User: The site on this target, a DUF5615 domain-containing protein from Halobacteriales, sets greasy side chains beside acidic ones and backbone groups that need hydrogen-bond partners. How can an 81-residue minibinder satisfy them all?

The target is: MGPPILLDENLEHEVLHRLRNYGYEAEHIDLHENLQKGDEDETLAQYSLENDVLMVTYDDDFEAHYDESDYWGVLLLMDNDWSATDVADTVHQILNLYPPQALQQMNVVGREWL

The starting binder is: MRKKLKFGKKEVVIFSSPKDLVEELSKVLKKYPPGSLDLINKEEFEEYRDEIEEVLEKNGFEVIGENEEKGLVLIRKKRRR

Predicted structure:
Amino acid sequence: MGPPILLDENLEHEVLHRLRNYGYEAEHIDLHENLQKGDEDETLAQYSLENDVLMVTYDDDFEAHYDESDYWGVLLLMDNDWSATDVADTVHQILNLYPPQALQQMNVVGREWL
Amino acid sequence: MRKKLKFGKKEVVIFSSPKDLVEELSKVLKKYPPGSLDLINKEEFEEYRDEIEEVLEKNGFEVIGENEEKGLVLIRKKRRR
């Protein structure tokens, strides 16, 4: 079983539903009990680190402004025009192929995965 | 005669010789941002191991593991020093 997944506010809720249908423990920031839209990246990074949560985002601010020791892991999707199906399928593939330990850093995911 | 190396999900490099493979694969890998994840078929990796290792190193990639069940070599482009 892969790590818990947190989707940021820029990902469609359909991605959440598709990941849950695949069997992942996934949350979306819009629906999370203890996080809310607009929380600073620092708060999200700390949440990731403290709870061993893989973040999925289009936002390159984590890559630009945080060290990999500040969070558990990030999948940074390089384009924001992916369909919800493409996003969910790509995340599913990565988690099936890579051991979780290999994902405990910034991971850039480009169109080569589509 | 032309050969194909498949890597990642859909990428294909077309080459005629081992030296040509190094040049053609380098053109593709050069474009990846630091931190990029990708895959190489293990059978093809083993067939052209020396050439692929050379081009990976030249372009800042490292082998981070293998998926034995799927027959894949897992690669990632190193981030800033």

Expert: Each round compares a binder mutation with the parent, the best design so far. All structures and binding effects here are computed, not measured.

User: If Asp38Met is made, is the binder stronger or weaker?

Expert: Neither; predicted binding is comparable. This strand position keeps its backbone hydrogen bond to target Tyr98. Methionine packs against target Glu112, where aspartate put a like charge, so removing that repulsion seems insufficient by itself.

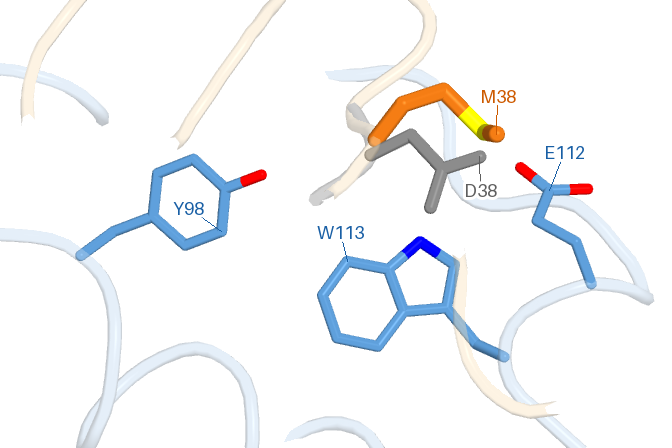
Asp38Met near target Tyr98, Glu112 and Trp113, with the old side chain gray, the new orange and target residues blue. Dashes in these pictures mark polar contacts in a single prediction; only those that persist from model to model count as bonds in the text.

User: Consider Leu72Ile. Does it raise, lower or preserve binding?

Expert: It is predicted to preserve it. Either greasy isomer rests against target Leu97 from this strand. A new hydrogen bond from binder Asn67 to the backbone of target Asn96 brings no evident benefit.

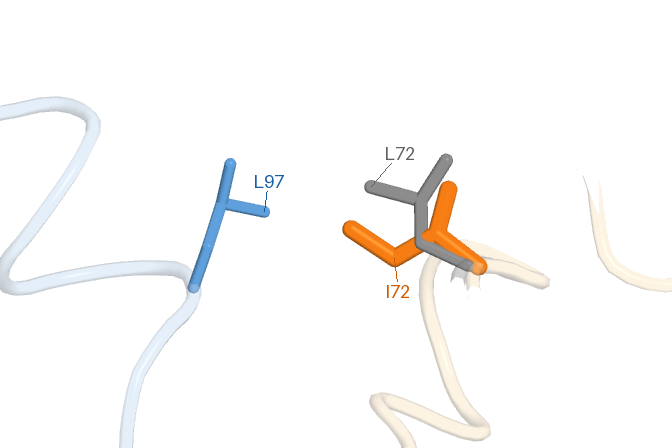
Leu72Ile beside target Leu97.

User: Would Lys70Arg tighten or loosen the grip?

Expert: Neither, by prediction. Both long, positive side chains reach from a loop to lie against target Leu97.

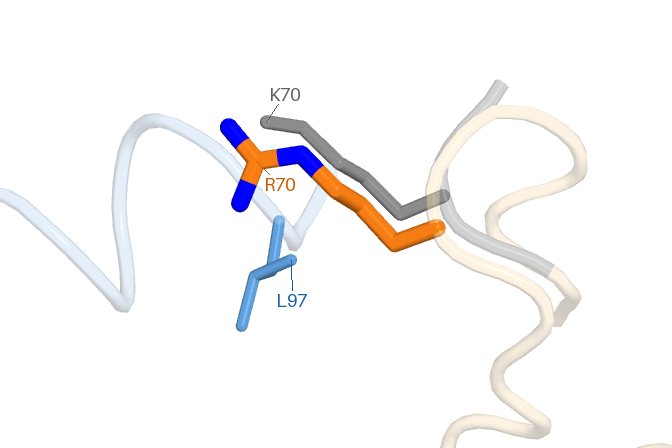
Lys70Arg beside target Leu97.

User: Does Ser36Asn improve binding, or is it a liability?

Expert: It is predicted to be neutral. The strand serine only grazes target Val108, while asparagine hydrogen-bonds to target Glu112. Binder Arg76 swaps polar partners and binder Leu37 loses contact with target Trp113, so gains and losses may cancel.

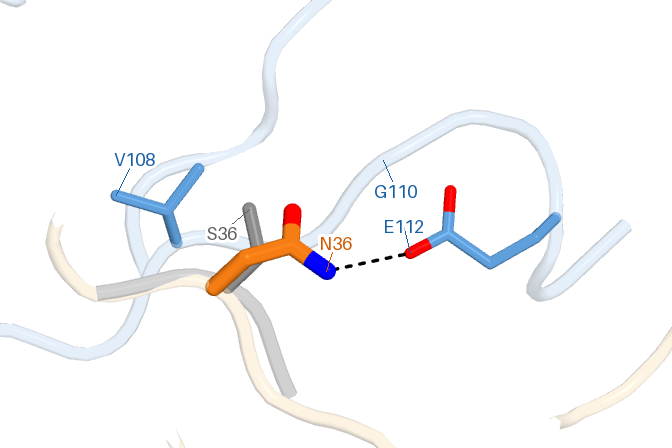
Ser36Asn near target Val108, Gly110 and Glu112.

User: Evaluate Leu37Ala: better, worse or equivalent?

Expert: Far worse, as modelled. The strand leucine nestles among target Ile94, Tyr98, Asn107 and Trp113, while its backbone hydrogen-bonds to target Val108 and Trp113. Alanine yields no reliable bound structure, plausibly because a methyl group cannot fill that pocket.

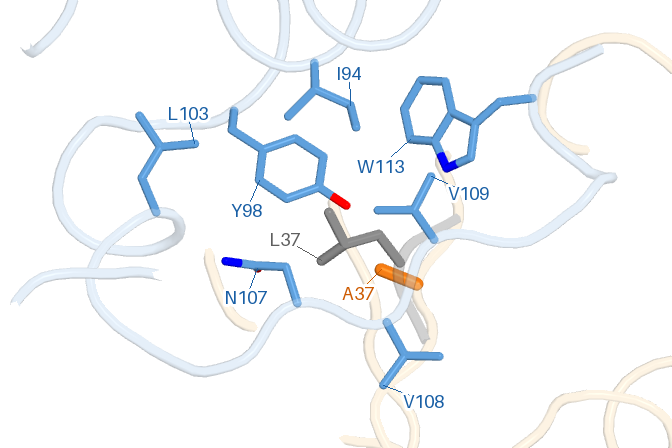
Leu37Ala amid target Ile94, Tyr98, Asn107 and Trp113.

User: With Leu37Gln, is the binder stronger or weaker?

Expert: Much weaker, the prediction says. Glutamine hydrogen-bonds to target Tyr98 and Asn107, but loses leucine's packing against target Ile94 and Trp113 and its backbone bonds. Polar contacts appear to be a poor substitute here.

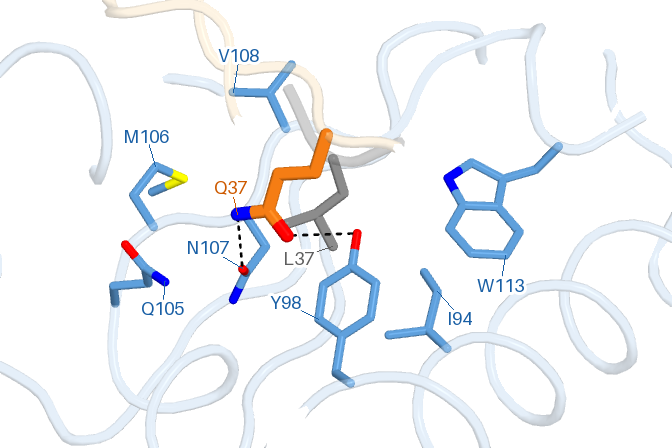
Leu37Gln amid target Ile94, Tyr98, Asn107 and Trp113.

User: What does Leu37Trp do to binding?

Expert: It sharply lowers predicted binding. No trustworthy pose emerges. The indole is probably too bulky for leucine's space, suggesting that shape matters alongside greasiness.

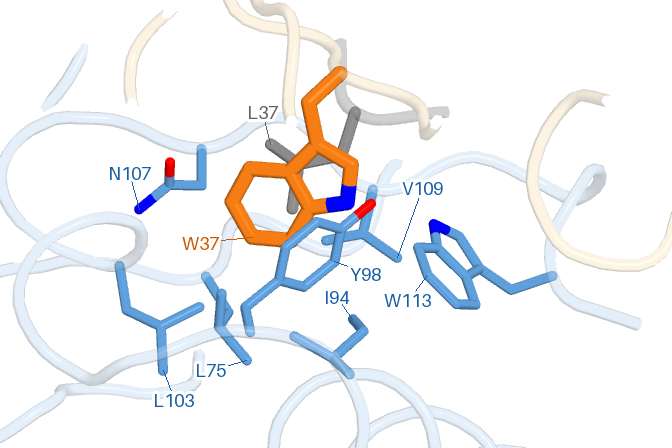
Leu37Trp amid target Leu75, Ile94, Tyr98 and Trp113.

User: Would Glu11Asn tighten or loosen the hold?

Expert: Likely neither, as computed. Both residues merely brush target Glu112 from this strand, perhaps too lightly for charge to matter.

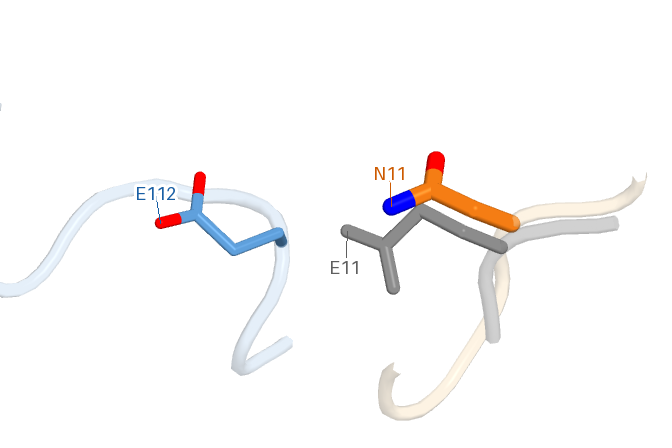
Glu11Asn near target Glu112.

User: Is Lys70Met an improvement or a liability?

Expert: Neither, in the model. Methionine keeps the contact with target Leu97, which binder Leu74 now also touches. Since lysine, arginine and methionine fare alike, their nonpolar stems probably supply the contact.

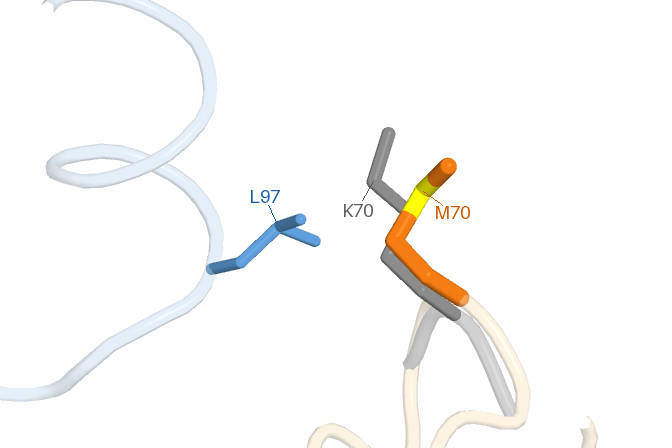
Lys70Met beside target Leu97.

User: Is Lys27Glu better, worse or equivalent?

Expert: Equivalent, by prediction. The charge reverses, but neither side chain makes lasting contact with the target from this helix.

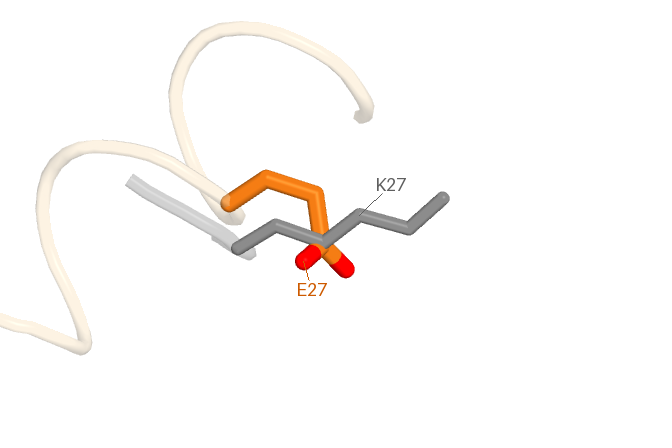
Lys27Glu, with no target residue near enough to draw.

User: Does Arg79His make a stronger or weaker binder?

Expert: Predicted strength stays comparable. The loop arginine forms salt bridges with target Glu63 and Glu68. Histidine gives these up but hydrogen-bonds to Glu68 and the backbone of target Met106, and still packs against Met106, which may compensate.

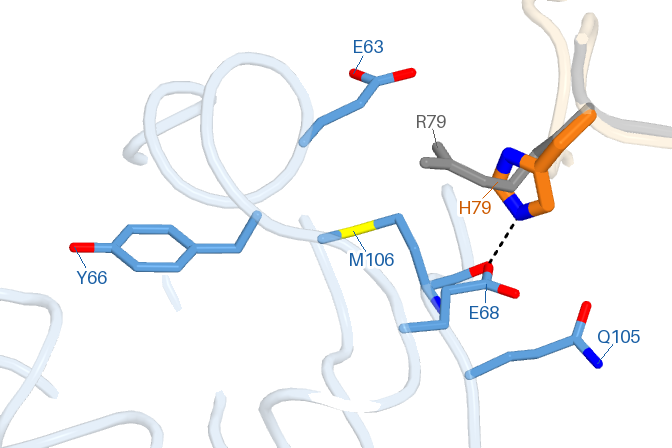
Arg79His near target Glu63, Glu68 and Met106.

User: Consider Leu37Glu. Does binding rise, fall or hold?

Expert: It is predicted to fall steeply. The complex has no dependable arrangement. Burying a carboxylate in leucine's largely nonpolar pocket would likely be costly, because it must shed its water.

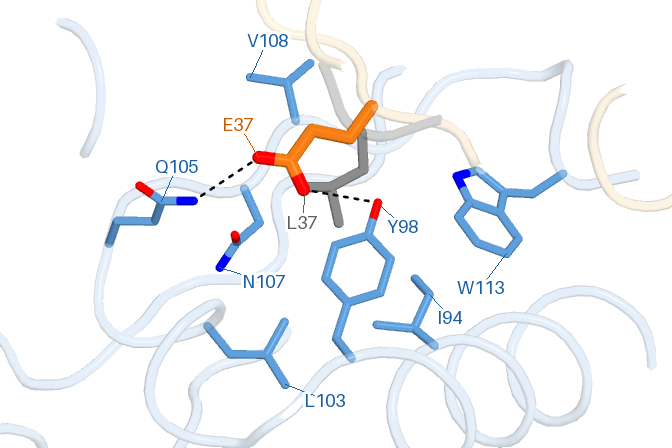
Leu37Glu amid target Ile94, Tyr98, Asn107 and Trp113.

User: Would Leu37Gly tighten or loosen the grip?

Expert: Loosen it, as modelled. Glycine only skims target Tyr98, Val108, Glu112 and Trp113, leaving the pocket unfilled, and binder Asp38 and Ile64 lose their contacts with Tyr98. The contacts do not explain why it suffers less than alanine.

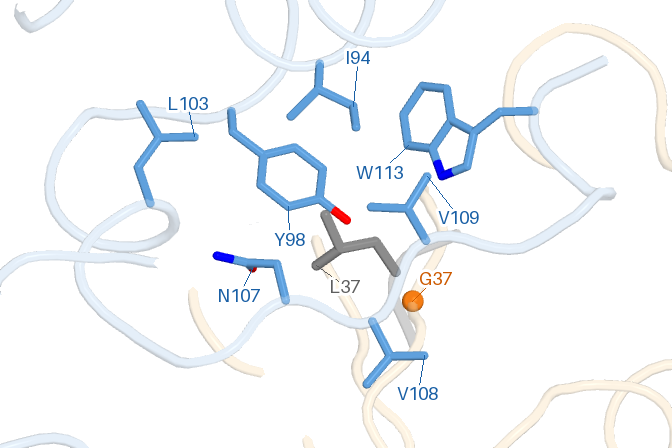
Leu37Gly amid target Tyr98, Val108 and Trp113.

User: Does Ile64Val help or hurt?

Expert: It improves predicted binding and becomes the parent. Valine, one carbon smaller, still packs against target Tyr98 from its strand. Binder Asn67 and Leu74 now pack against target Leu97, and binder Ile75 gains a backbone hydrogen bond to Tyr98, though binder Lys10 and Asn67 lose bonds to the target's backbone. The smaller residue may let its neighbours settle closer.

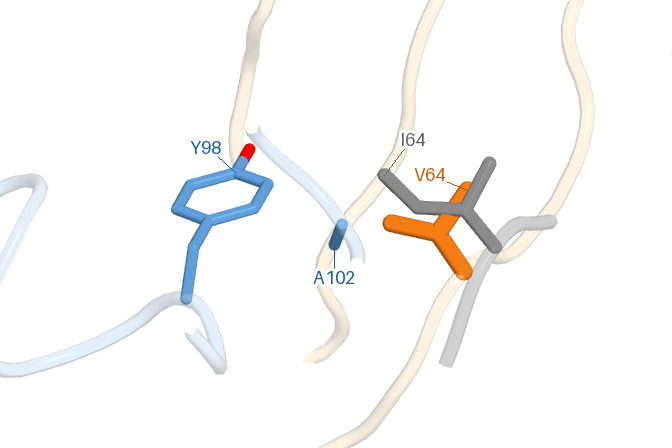
Ile64Val beside target Tyr98 and Ala102.

User: Evaluate Leu39Pro against that parent.

Expert: It is predicted to be a far worse binder. The strand leucine spans target Leu97, Tyr98 and Trp113; proline touches only Trp113, and binder Leu37 loses its packing there. Proline's rigid ring and missing backbone NH may also distort the strand.

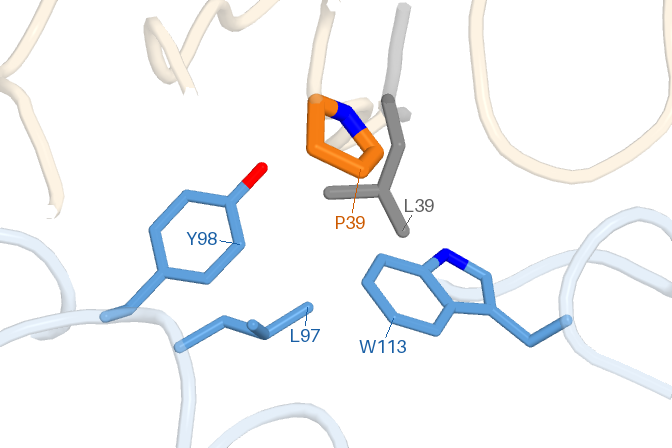
Leu39Pro near target Leu97, Tyr98 and Trp113.

User: If Asp38Thr is made, is the result stronger or weaker?

Expert: Stronger, by prediction, so it joins Ile64Val in the parent. Threonine keeps the backbone bond to target Tyr98 and replaces the repulsion with a hydrogen bond to target Glu112. Binder Lys9 gains bonds to target Gln93 and Glu112, while binder Leu37 and Leu39 each lose some packing. Methionine also removed the charge, without benefit, so the hydroxyl or threonine's preference for strands may be responsible, although the parents differ.

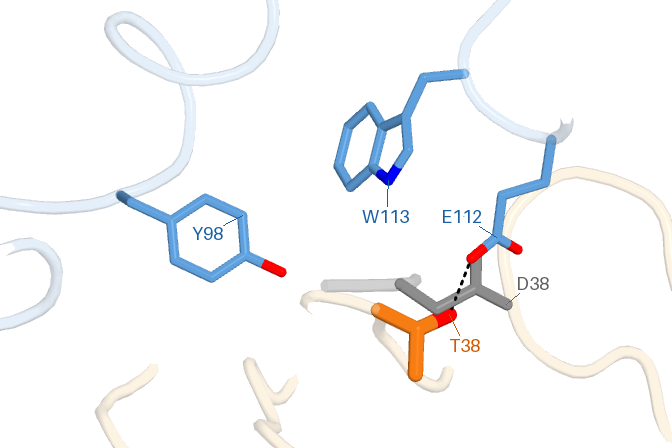
Asp38Thr near target Tyr98, Glu112 and Trp113.

User: Consider Ile75Leu. Does it raise, lower or preserve binding?

Expert: It raises predicted binding and is kept. In the parent, this strand isoleucine has only slight contact with target Tyr98; with leucine, the backbone hydrogen-bonds to it. Binder Arg76 gains a hydrogen bond to target Gln105 and binder Asn67 packs against target Leu97, while binder Arg79 loses packing with target Glu68. The new side chain shows no packing with the target, so its effect is probably indirect.

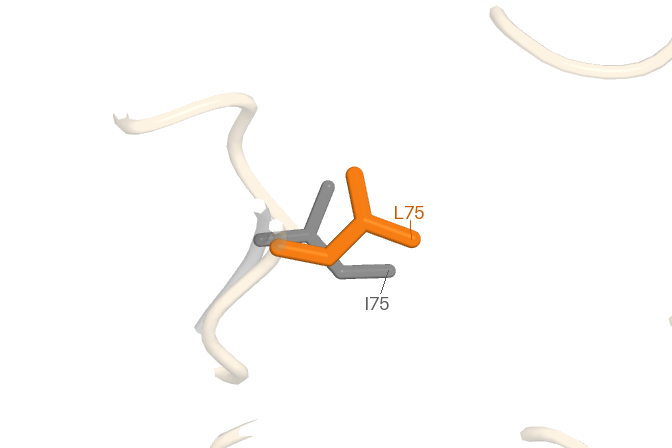
Ile75Leu, with no target residue near enough to draw.

User: Which design comes out best?

Expert: Asp38Thr+Ile64Val+Ile75Leu, which is predicted to bind far better than the starting design, with a confidently modelled interface.

Its sequence is: MRKKLKFGKKEVVIFSSPKDLVEELSKVLKKYPPGSLTLINKEEFEEYRDEIEEVLEKNGFEVVGENEEKGLVLLRKKRRR

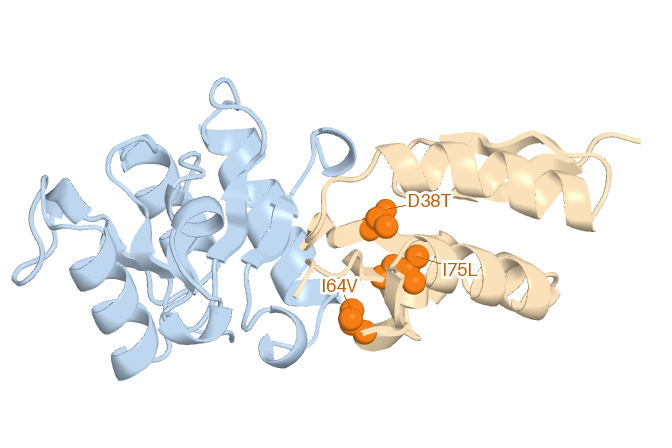
The final complex, with the target pale blue, the binder pale orange and the mutated side chains as orange spheres.

User: What does this target want from a binder?

Expert: The predictions favor a hydrophobic anchor on a strand, with binder Gly35 and Leu37 pairing backbone to backbone with target Val108. Leu37 fits against target Ile94, Tyr98 and Asn107, and every smaller, larger, polar or charged replacement tried does worse. Binder Leu39 covers target Trp113, and proline is best avoided there.

At binder position 38, they favor threonine, a small hydrogen-bond donor facing target Glu112. Around target Tyr98, they favor a compact valine at binder position 64 and leucine at 75. Target Leu97 accepts varied nonpolar contact from binder positions 70 and 72, and the acidic patch accepts arginine or histidine at 79. Those positions look tolerant, whereas the predictions leave little room for disturbing the anchor.